# Mutations in a nanobody against a cadherin-like domain

The target was a cadherin-like domain-containing protein from Pseudomonadota.

Target sequence: MIPRTLSIDVTPVDDAFSDANEVLSTAEDTPLGGNVLTGTSSVDGAVNVTQFSVAGDLTVYNAGDTASIAGIGTLRIDANGDFSFIPTANYNGAVPVVTYTLSDGSSTDTSTLSIEVTPVDDAFSDANEV

Starting nanobody, numbered sequentially: EVQLVESGGGVVQPGGSLRLSCAASGFTISSYILYWYRQAAGIERELIASIFSFGDTFYVDSVKGRFTISRDNSENTMYLQMNSLRAEDTGLYYCAAGSYDIPTGYDPDELDYWGQGTLVTVSS

Backbone model:
Amino acid sequence: MIPRTLSIDVTPVDDAFSDANEVLSTAEDTPLGGNVLTGTSSVDGAVNVTQFSVAGDLTVYNAGDTASIAGIGTLRIDANGDFSFIPTANYNGAVPVVTYTLSDGSSTDTSTLSIEVTPVDDAFSDANEV
Amino acid sequence: EVQLVESGGGVVQPGGSLRLSCAASGFTISSYILYWYRQAAGIERELIASIFSFGDTFYVDSVKGRFTISRDNSENTMYLQMNSLRAEDTGLYYCAAGSYDIPTGYDPDELDYWGQGTLVTVSS
Repeated sequence: MIPRTLSIDVTPVDDAFSDANEVLSTAEDTPLGGNVLTGTSSVDGAVNVTQFSVAGDLTVYNAGDTASIAGIGTLRIDANGDFSFIPTANYNGAVPVVTYTLSDGSSTDTSTLSIEVTPVDDAFSDANEV
Repeated sequence: EVQLVESGGGVVQPGGSLRLSCAASGFTISSYILYWYRQAAGIERELIASIFSFGDTFYVDSVKGRFTISRDNSENTMYLQMNSLRAEDTGLYYCAAGSYDIPTGYDPDELDYWGQGTLVTVSS
């Protein structure tokens, strides 16, 4: 079975602004690195991340801060768009949606980062799915 | 051409220490995520530690507190300090690098560069 989620799971790398619904994935116990600004060359001037927030957390983080997402992991997004997500041991499931603010110095916009942590699918067969 | 070259492997007694080096050439490590993997006989290659460009580190539980990953951007080199070594630490140790431009999800096939490996043997 090949669950090609054709509709909404396009990575930010491909269509950052038009595909804000895209889900990135990492395996359980596996850090995820990437860049939320990949493919944003359509805006005039240099684009930076200024802040981000995590759904369910009232804190507004500055770019370069690390958010601790209770029971799930830690997330950092830098001004150049580089991000890291380090999952808590043995967590699997969705990470609350992350909203980040973009600026080119004169205007701002927001976009979302969605991360899913999949169960370990290593050399040992997945007893729950197969 | 881009290369990662590991060194510092060898034979050591349980409880001993080794320091592995991973020297990069053909690219600058400063903007890369760097990784140490190991492969013991009969086991799949496993991630054991990583270090992000901004210095944050990840360790698997089996090495946490005993191993320290570090980077020296001015020498274009990554290190793995391995203390309190155990027999189960025996294996080939590989370094690898991945850019932020490709979401890693930590699929080894998606990493940009790999070293050839250095052997660590912990023998009683």

All structures and binding changes were computed predictions, not laboratory measurements.

## CDR3 and the CDR2 phenylalanines

The first mutant changed nanobody isoleucine 102 to lysine and tyrosine 106 to aspartate. It was predicted to strengthen binding and replaced the starting design as the reference. Position 102 stayed at the margin, near target Gly33. Tyr106 had grazed target Thr30, whereas Asp106 rested against target Ala27, so the shorter side chain may have fitted better, although neither mutation was tested alone.

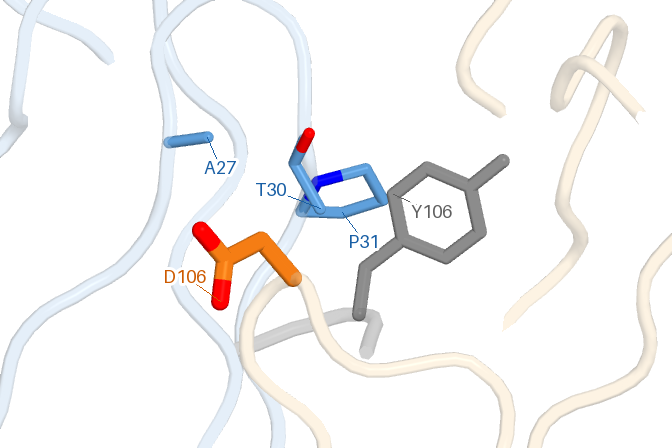
Tyrosine 106 (old, gray) to aspartate (new, orange), with target Ala27, Thr30 and Pro31 in blue. The close-ups each come from a single predicted structure, whose polar contacts are dashed; the text counts only contacts that most of the models share.

Changing phenylalanine 54 to aspartate and aspartate 106 to glutamine was predicted to weaken binding greatly. Phe54 had lain against target Arg76 and Ser84. Asp54 formed a salt bridge with Arg76 but sat near target Asp78, where repulsion may have offset the gain. Gln106 touched target Thr30 instead of Ala27.

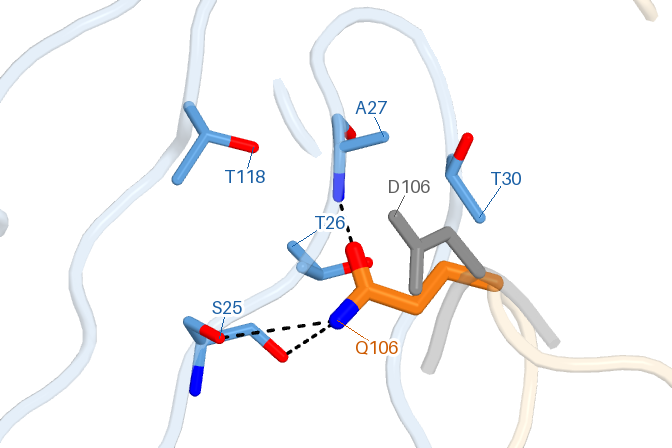
Aspartate 106 to glutamine, with target Thr26, Ala27 and Thr30.

With phenylalanine 52 to tyrosine and phenylalanine 58 to histidine, the modelled interface deteriorated sharply. Both original rings had covered target Pro31 and Ile86. The mutant adopted another pose, near target Ala55, Gly56, Asp57 and Pro96, suggesting that more polar rings suited the original hydrophobic patch poorly.

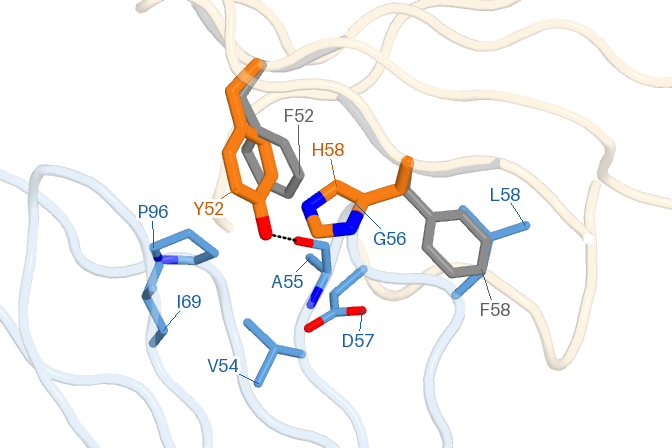
Phenylalanine 52 to tyrosine and phenylalanine 58 to histidine, with target Ala55, Asp57 and Pro96, the old binder overlaid on the new pose.

The mutant combining phenylalanine 58 to proline and lysine 102 to isoleucine came out far behind in the prediction. It had no reliable placement on the target. Proline probably could not replace the ring's contacts with target Asp29, Pro31 and Ile86, and may have distorted the nanobody backbone.

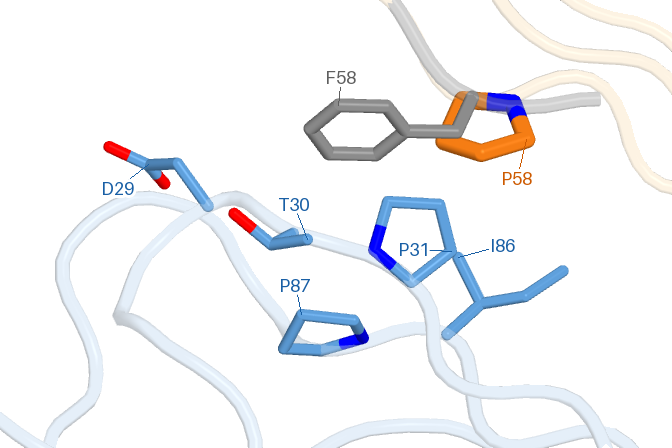
Phenylalanine 58 to proline, overlaid on the earlier pose, with target Asp29, Pro31 and Ile86.

Phenylalanine 52 to valine with phenylalanine 54 to methionine was predicted to impair binding severely. No dependable pose emerged. Both replacements were hydrophobic, so the target surface spanning Pro31, Ile86, Ser84 and Arg76 seemed to need a particular size or shape as well.

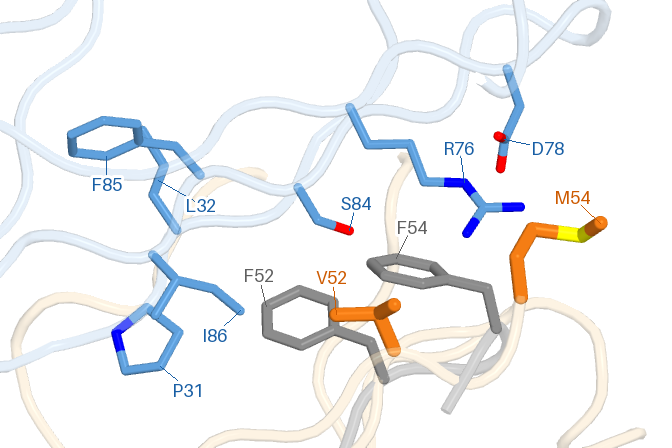
Phenylalanine 52 to valine and phenylalanine 54 to methionine, with target Pro31, Arg76, Ser84 and Ile86.

## The CDR3 backbone and neighbouring CDR2 contacts

Threonine 104 to valine with leucine 111 to isoleucine improved the modelled interface, and both entered the reference. Val104 kept the backbone hydrogen bond with target Gly33 but lost the one from the threonine hydroxyl. Position 111 made no steady target contact before or after. Elsewhere, nanobody Tyr100 gained a hydrogen bond to target Ser84, and the Asp106 backbone gained one to target Thr26, suggesting that the loop had settled differently.

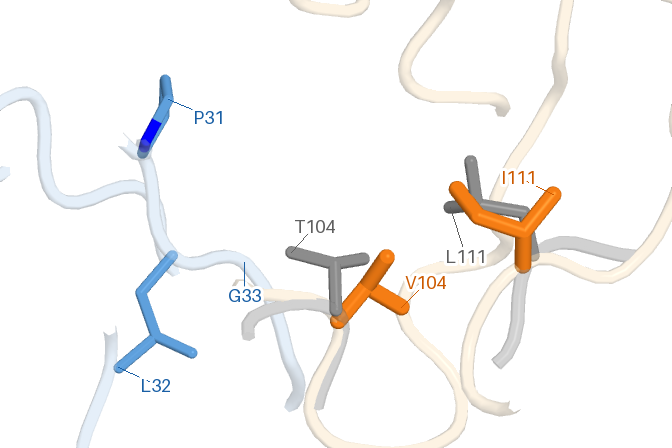
Threonine 104 to valine and leucine 111 to isoleucine, with target Pro31, Leu32 and Gly33.

Phenylalanine 58 to methionine with aspartate 106 to threonine was predicted to weaken binding markedly. Met58 still reached target Pro31 and Ile86 but not Asp29. Thr106 kept target Thr30 while losing Thr26 and Ala27, and nanobody Tyr100 lost target Phe83 and Ser84. Either mutation could have been responsible.

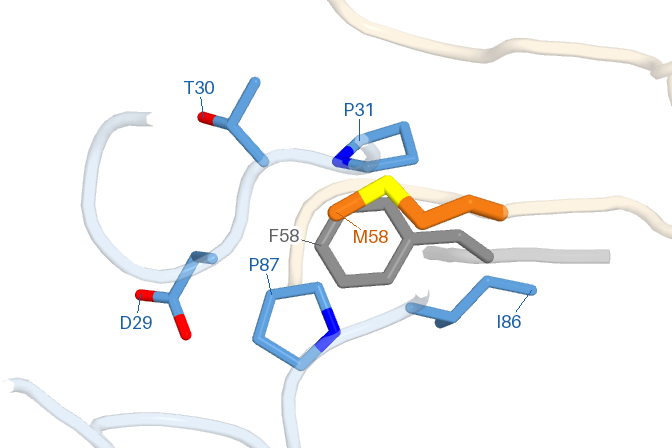
Phenylalanine 58 to methionine, with target Asp29, Pro31 and Ile86.

After aspartate 101 to asparagine and valine 104 to leucine, the modelled interface deteriorated greatly, leaving the pose uncertain. Both positions had formed hydrogen bonds through their backbones, to target Thr38 and Gly33 respectively. The lost charge or added bulk may have disturbed the loop shape supporting those bonds.

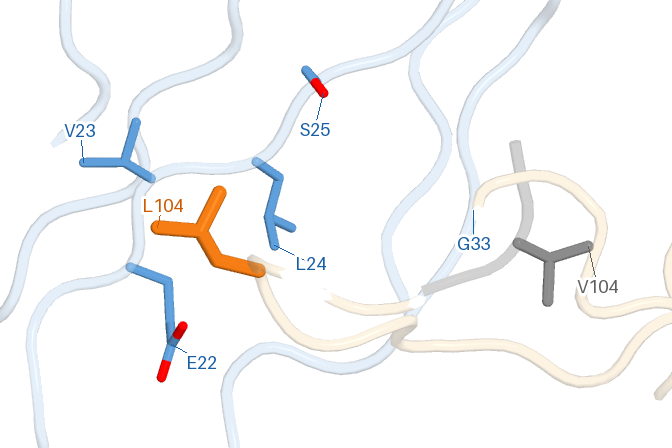
Valine 104 to leucine, overlaid on the earlier pose, with target Leu24 and Gly33.

A mutant carrying serine 50 to tryptophan, phenylalanine 54 to tyrosine and lysine 102 to threonine fell far behind in the prediction. It could not be placed reliably. Ser50 had only brushed target Pro31, and tryptophan may have crowded that spot, though the added hydroxyl near target Arg76 or the lost lysine could also have mattered.

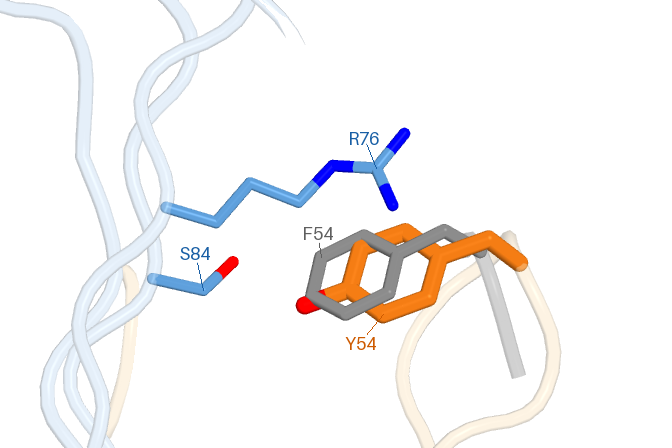
Phenylalanine 54 to tyrosine, overlaid on the earlier pose, with target Arg76 and Ser84.

Serine 50 to glutamate with aspartate 106 to isoleucine was predicted to impair binding heavily. Glu50 pressed against target Pro31, a nonpolar surface probably ill suited to a charge. Ile106 met target Leu32 instead of Thr26, Ala27 and Thr30, and nanobody Tyr100 again lost target Phe83 and Ser84.

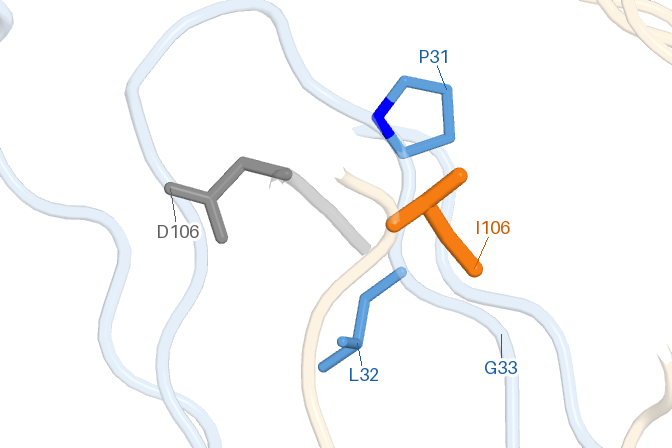
Aspartate 106 to isoleucine, with target Pro31, Leu32 and Gly33, the old binder overlaid on the new pose.

## The CDR3 flanks and the patch around target Pro31

The mutant with glycine 98 to alanine, aspartate 107 to asparagine and proline 108 to leucine came out ahead in the prediction and became the reference. The contacts did not explain this: none of these positions touched the target steadily, and nanobody Tyr100 lost target Phe83 and Ser84, contacts that were evidently dispensable. Altered loop flexibility or less negative charge facing an acidic target may have contributed.

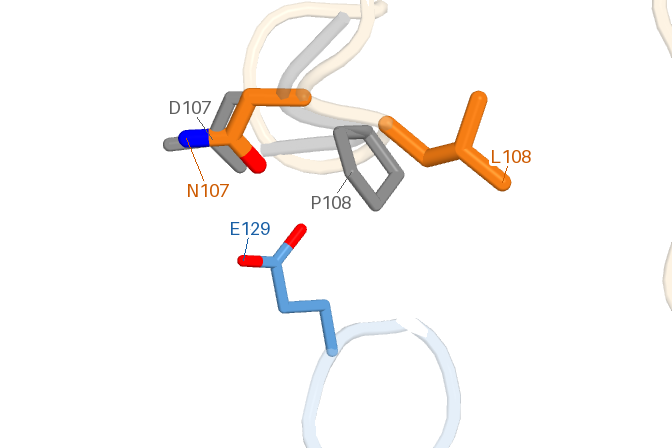
Aspartate 107 to asparagine and proline 108 to leucine, with target Glu129.

Changing serine 50 to leucine and phenylalanine 58 to lysine was predicted to weaken binding severely, and no pose could be trusted. Lysine would have brought a charge to hydrophobic target Pro31 and Ile86, while leucine may have crowded the same patch.

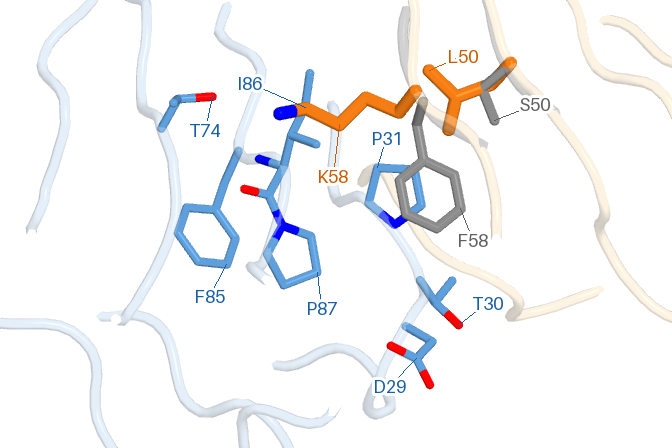
Phenylalanine 58 to lysine and serine 50 to leucine, overlaid on the earlier pose, with target Pro31 and Ile86.

With phenylalanine 54 to aspartate, phenylalanine 58 to tryptophan and glycine 105 to leucine, the modelled interface deteriorated sharply. The pose was unresolved. Gly105 had skimmed target Thr26 and Thr30 to Leu32, perhaps leaving little room for leucine. The larger ring at 58 and an acid near target Asp78 were other plausible causes.

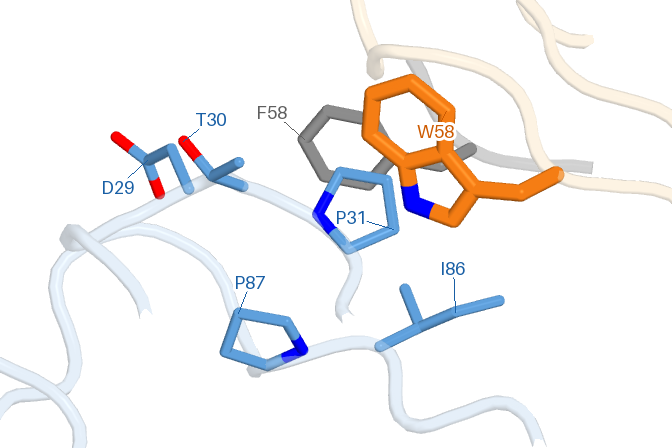
Phenylalanine 58 to tryptophan, with target Asp29, Pro31 and Ile86.

## Central CDR3 and the CDR2 face

Valine 104 to tyrosine with aspartate 106 to tyrosine came out far behind in the prediction, without a convincing pose. The bulky rings may have kept the loop backbone from approaching target Gly33 and Thr26 closely enough for hydrogen bonding.

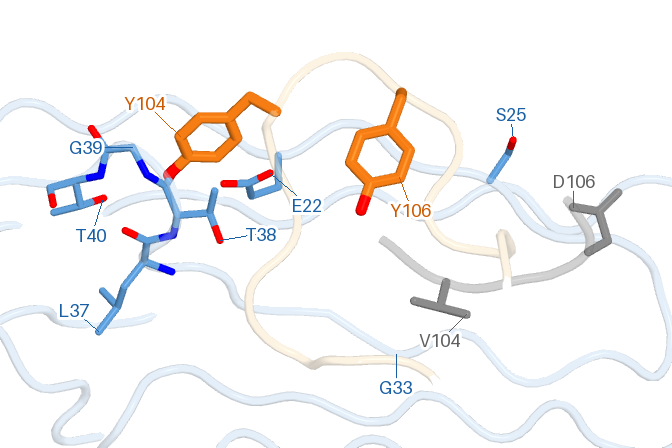
Valine 104 and aspartate 106 to tyrosine, overlaid on the earlier pose, with target Ser25, Gly33 and Thr38.

Phenylalanine 52 to valine with tyrosine 100 to arginine was predicted to impair binding greatly. Placement was again unreliable. Phe52 had spanned target Pro31, Ser84 and Ile86, and Tyr100 had rested on target Gly34 and Asp82. Any attraction between arginine and Asp82 apparently failed to compensate for removing the rings.

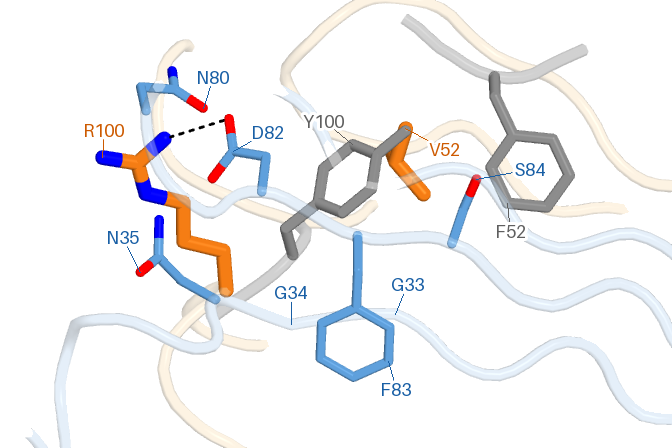
Tyrosine 100 to arginine and phenylalanine 52 to valine, with target Gly34, Asp82 and Ser84.

Phenylalanine 54 to asparagine with proline 103 to threonine left predicted binding about the same, and the reference was kept. Asn54 retained target Arg76 but not Ser84, while position 103 shifted from target Leu24 to Leu32. A ring at 54 therefore seemed unnecessary, at least in this pairing.

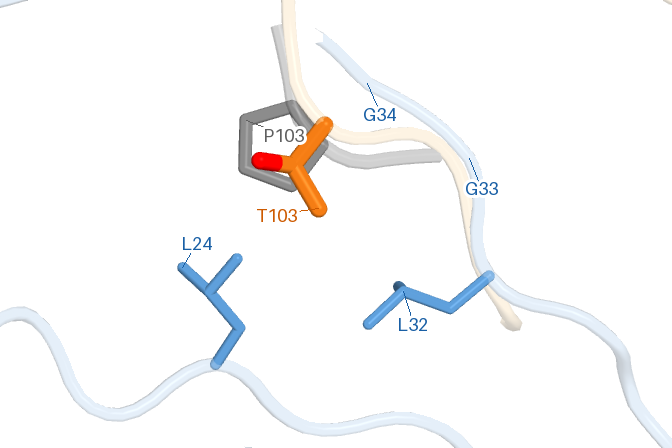
Proline 103 to threonine, with target Leu24 and Leu32.

Following phenylalanine 58 to glutamine and lysine 102 to leucine, the modelled interface deteriorated severely, and no clear pose remained. Because Lys102 had only grazed target Gly33 and Gly34, losing the ring over target Pro31 and Ile86 was the likelier cause.

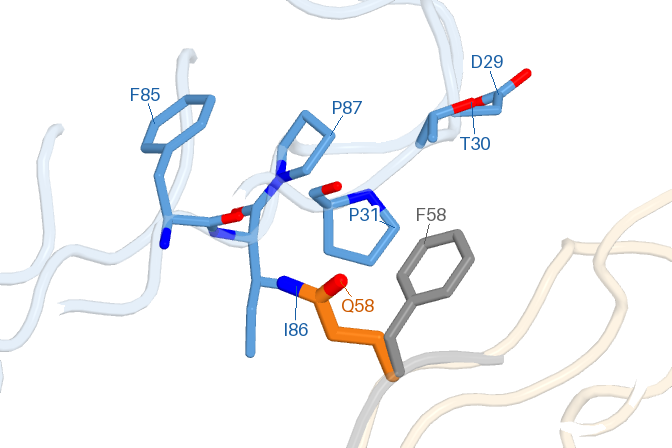
Phenylalanine 58 to glutamine, overlaid on the earlier pose, with target Asp29, Pro31 and Ile86.

Tyrosine 100 to histidine with asparagine 107 to arginine came out roughly level in the prediction and was not adopted. His100 preserved the backbone hydrogen bond with target Asn35 and the contact with target Asp82, adding a hydrogen bond to the backbone of target Gly34. Arg107 made no steady contact. Nanobody Asp56 gained a salt bridge with target Arg76, and nanobody Ser53 a hydrogen bond to Asp82, without net benefit.

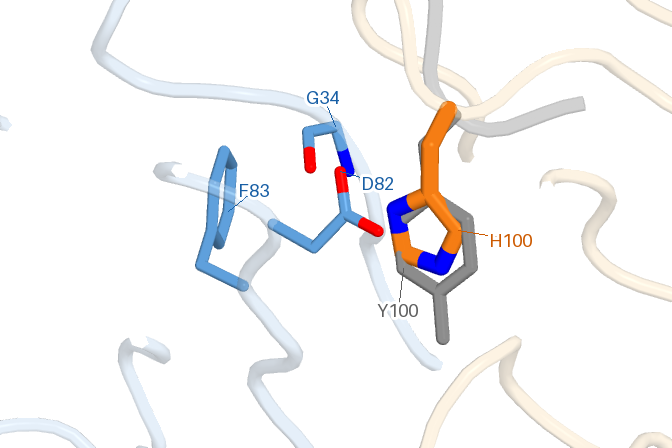
Tyrosine 100 to histidine, with target Gly34, Asp82 and Phe83.

## The whole interface

The best design carried Ala98, Lys102, Val104, Asp106, Asn107, Leu108 and Ile111, and was predicted to bind far better than the starting nanobody.

Final sequence: EVQLVESGGGVVQPGGSLRLSCAASGFTISSYILYWYRQAAGIERELIASIFSFGDTFYVDSVKGRFTISRDNSENTMYLQMNSLRAEDTGLYYCAAASYDKPVGDNLDEIDYWGQGTLVTVSS

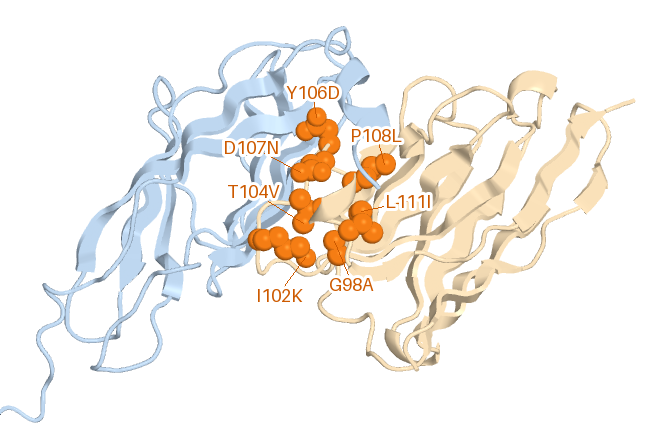
The final complex, with the target pale blue, the nanobody pale orange and side chains differing from the start as orange spheres.

The predictions favored keeping nanobody Phe52 and Phe58 as flat, nonpolar cover for target Pro31 and Ile86. Every mutant that replaced either fell far behind, although none changed one alone. Position 54, beside target Arg76, accepted phenylalanine or neutral asparagine, and position 100, against target Asp82, accepted tyrosine or histidine.

In CDR3, the predictions favored backbone hydrogen bonds from positions 100, 104 and 106 to target Asn35, Gly33 and Thr26, with compact side chains in Val104, Gly105 and Asp106. All retained mutations lay in this loop, several without steady target contact. Judging from combined mutations, the changes to avoid were an acid at 54, larger residues in place of Ser50, added bulk at 104 or 105, and replacement of Asp106.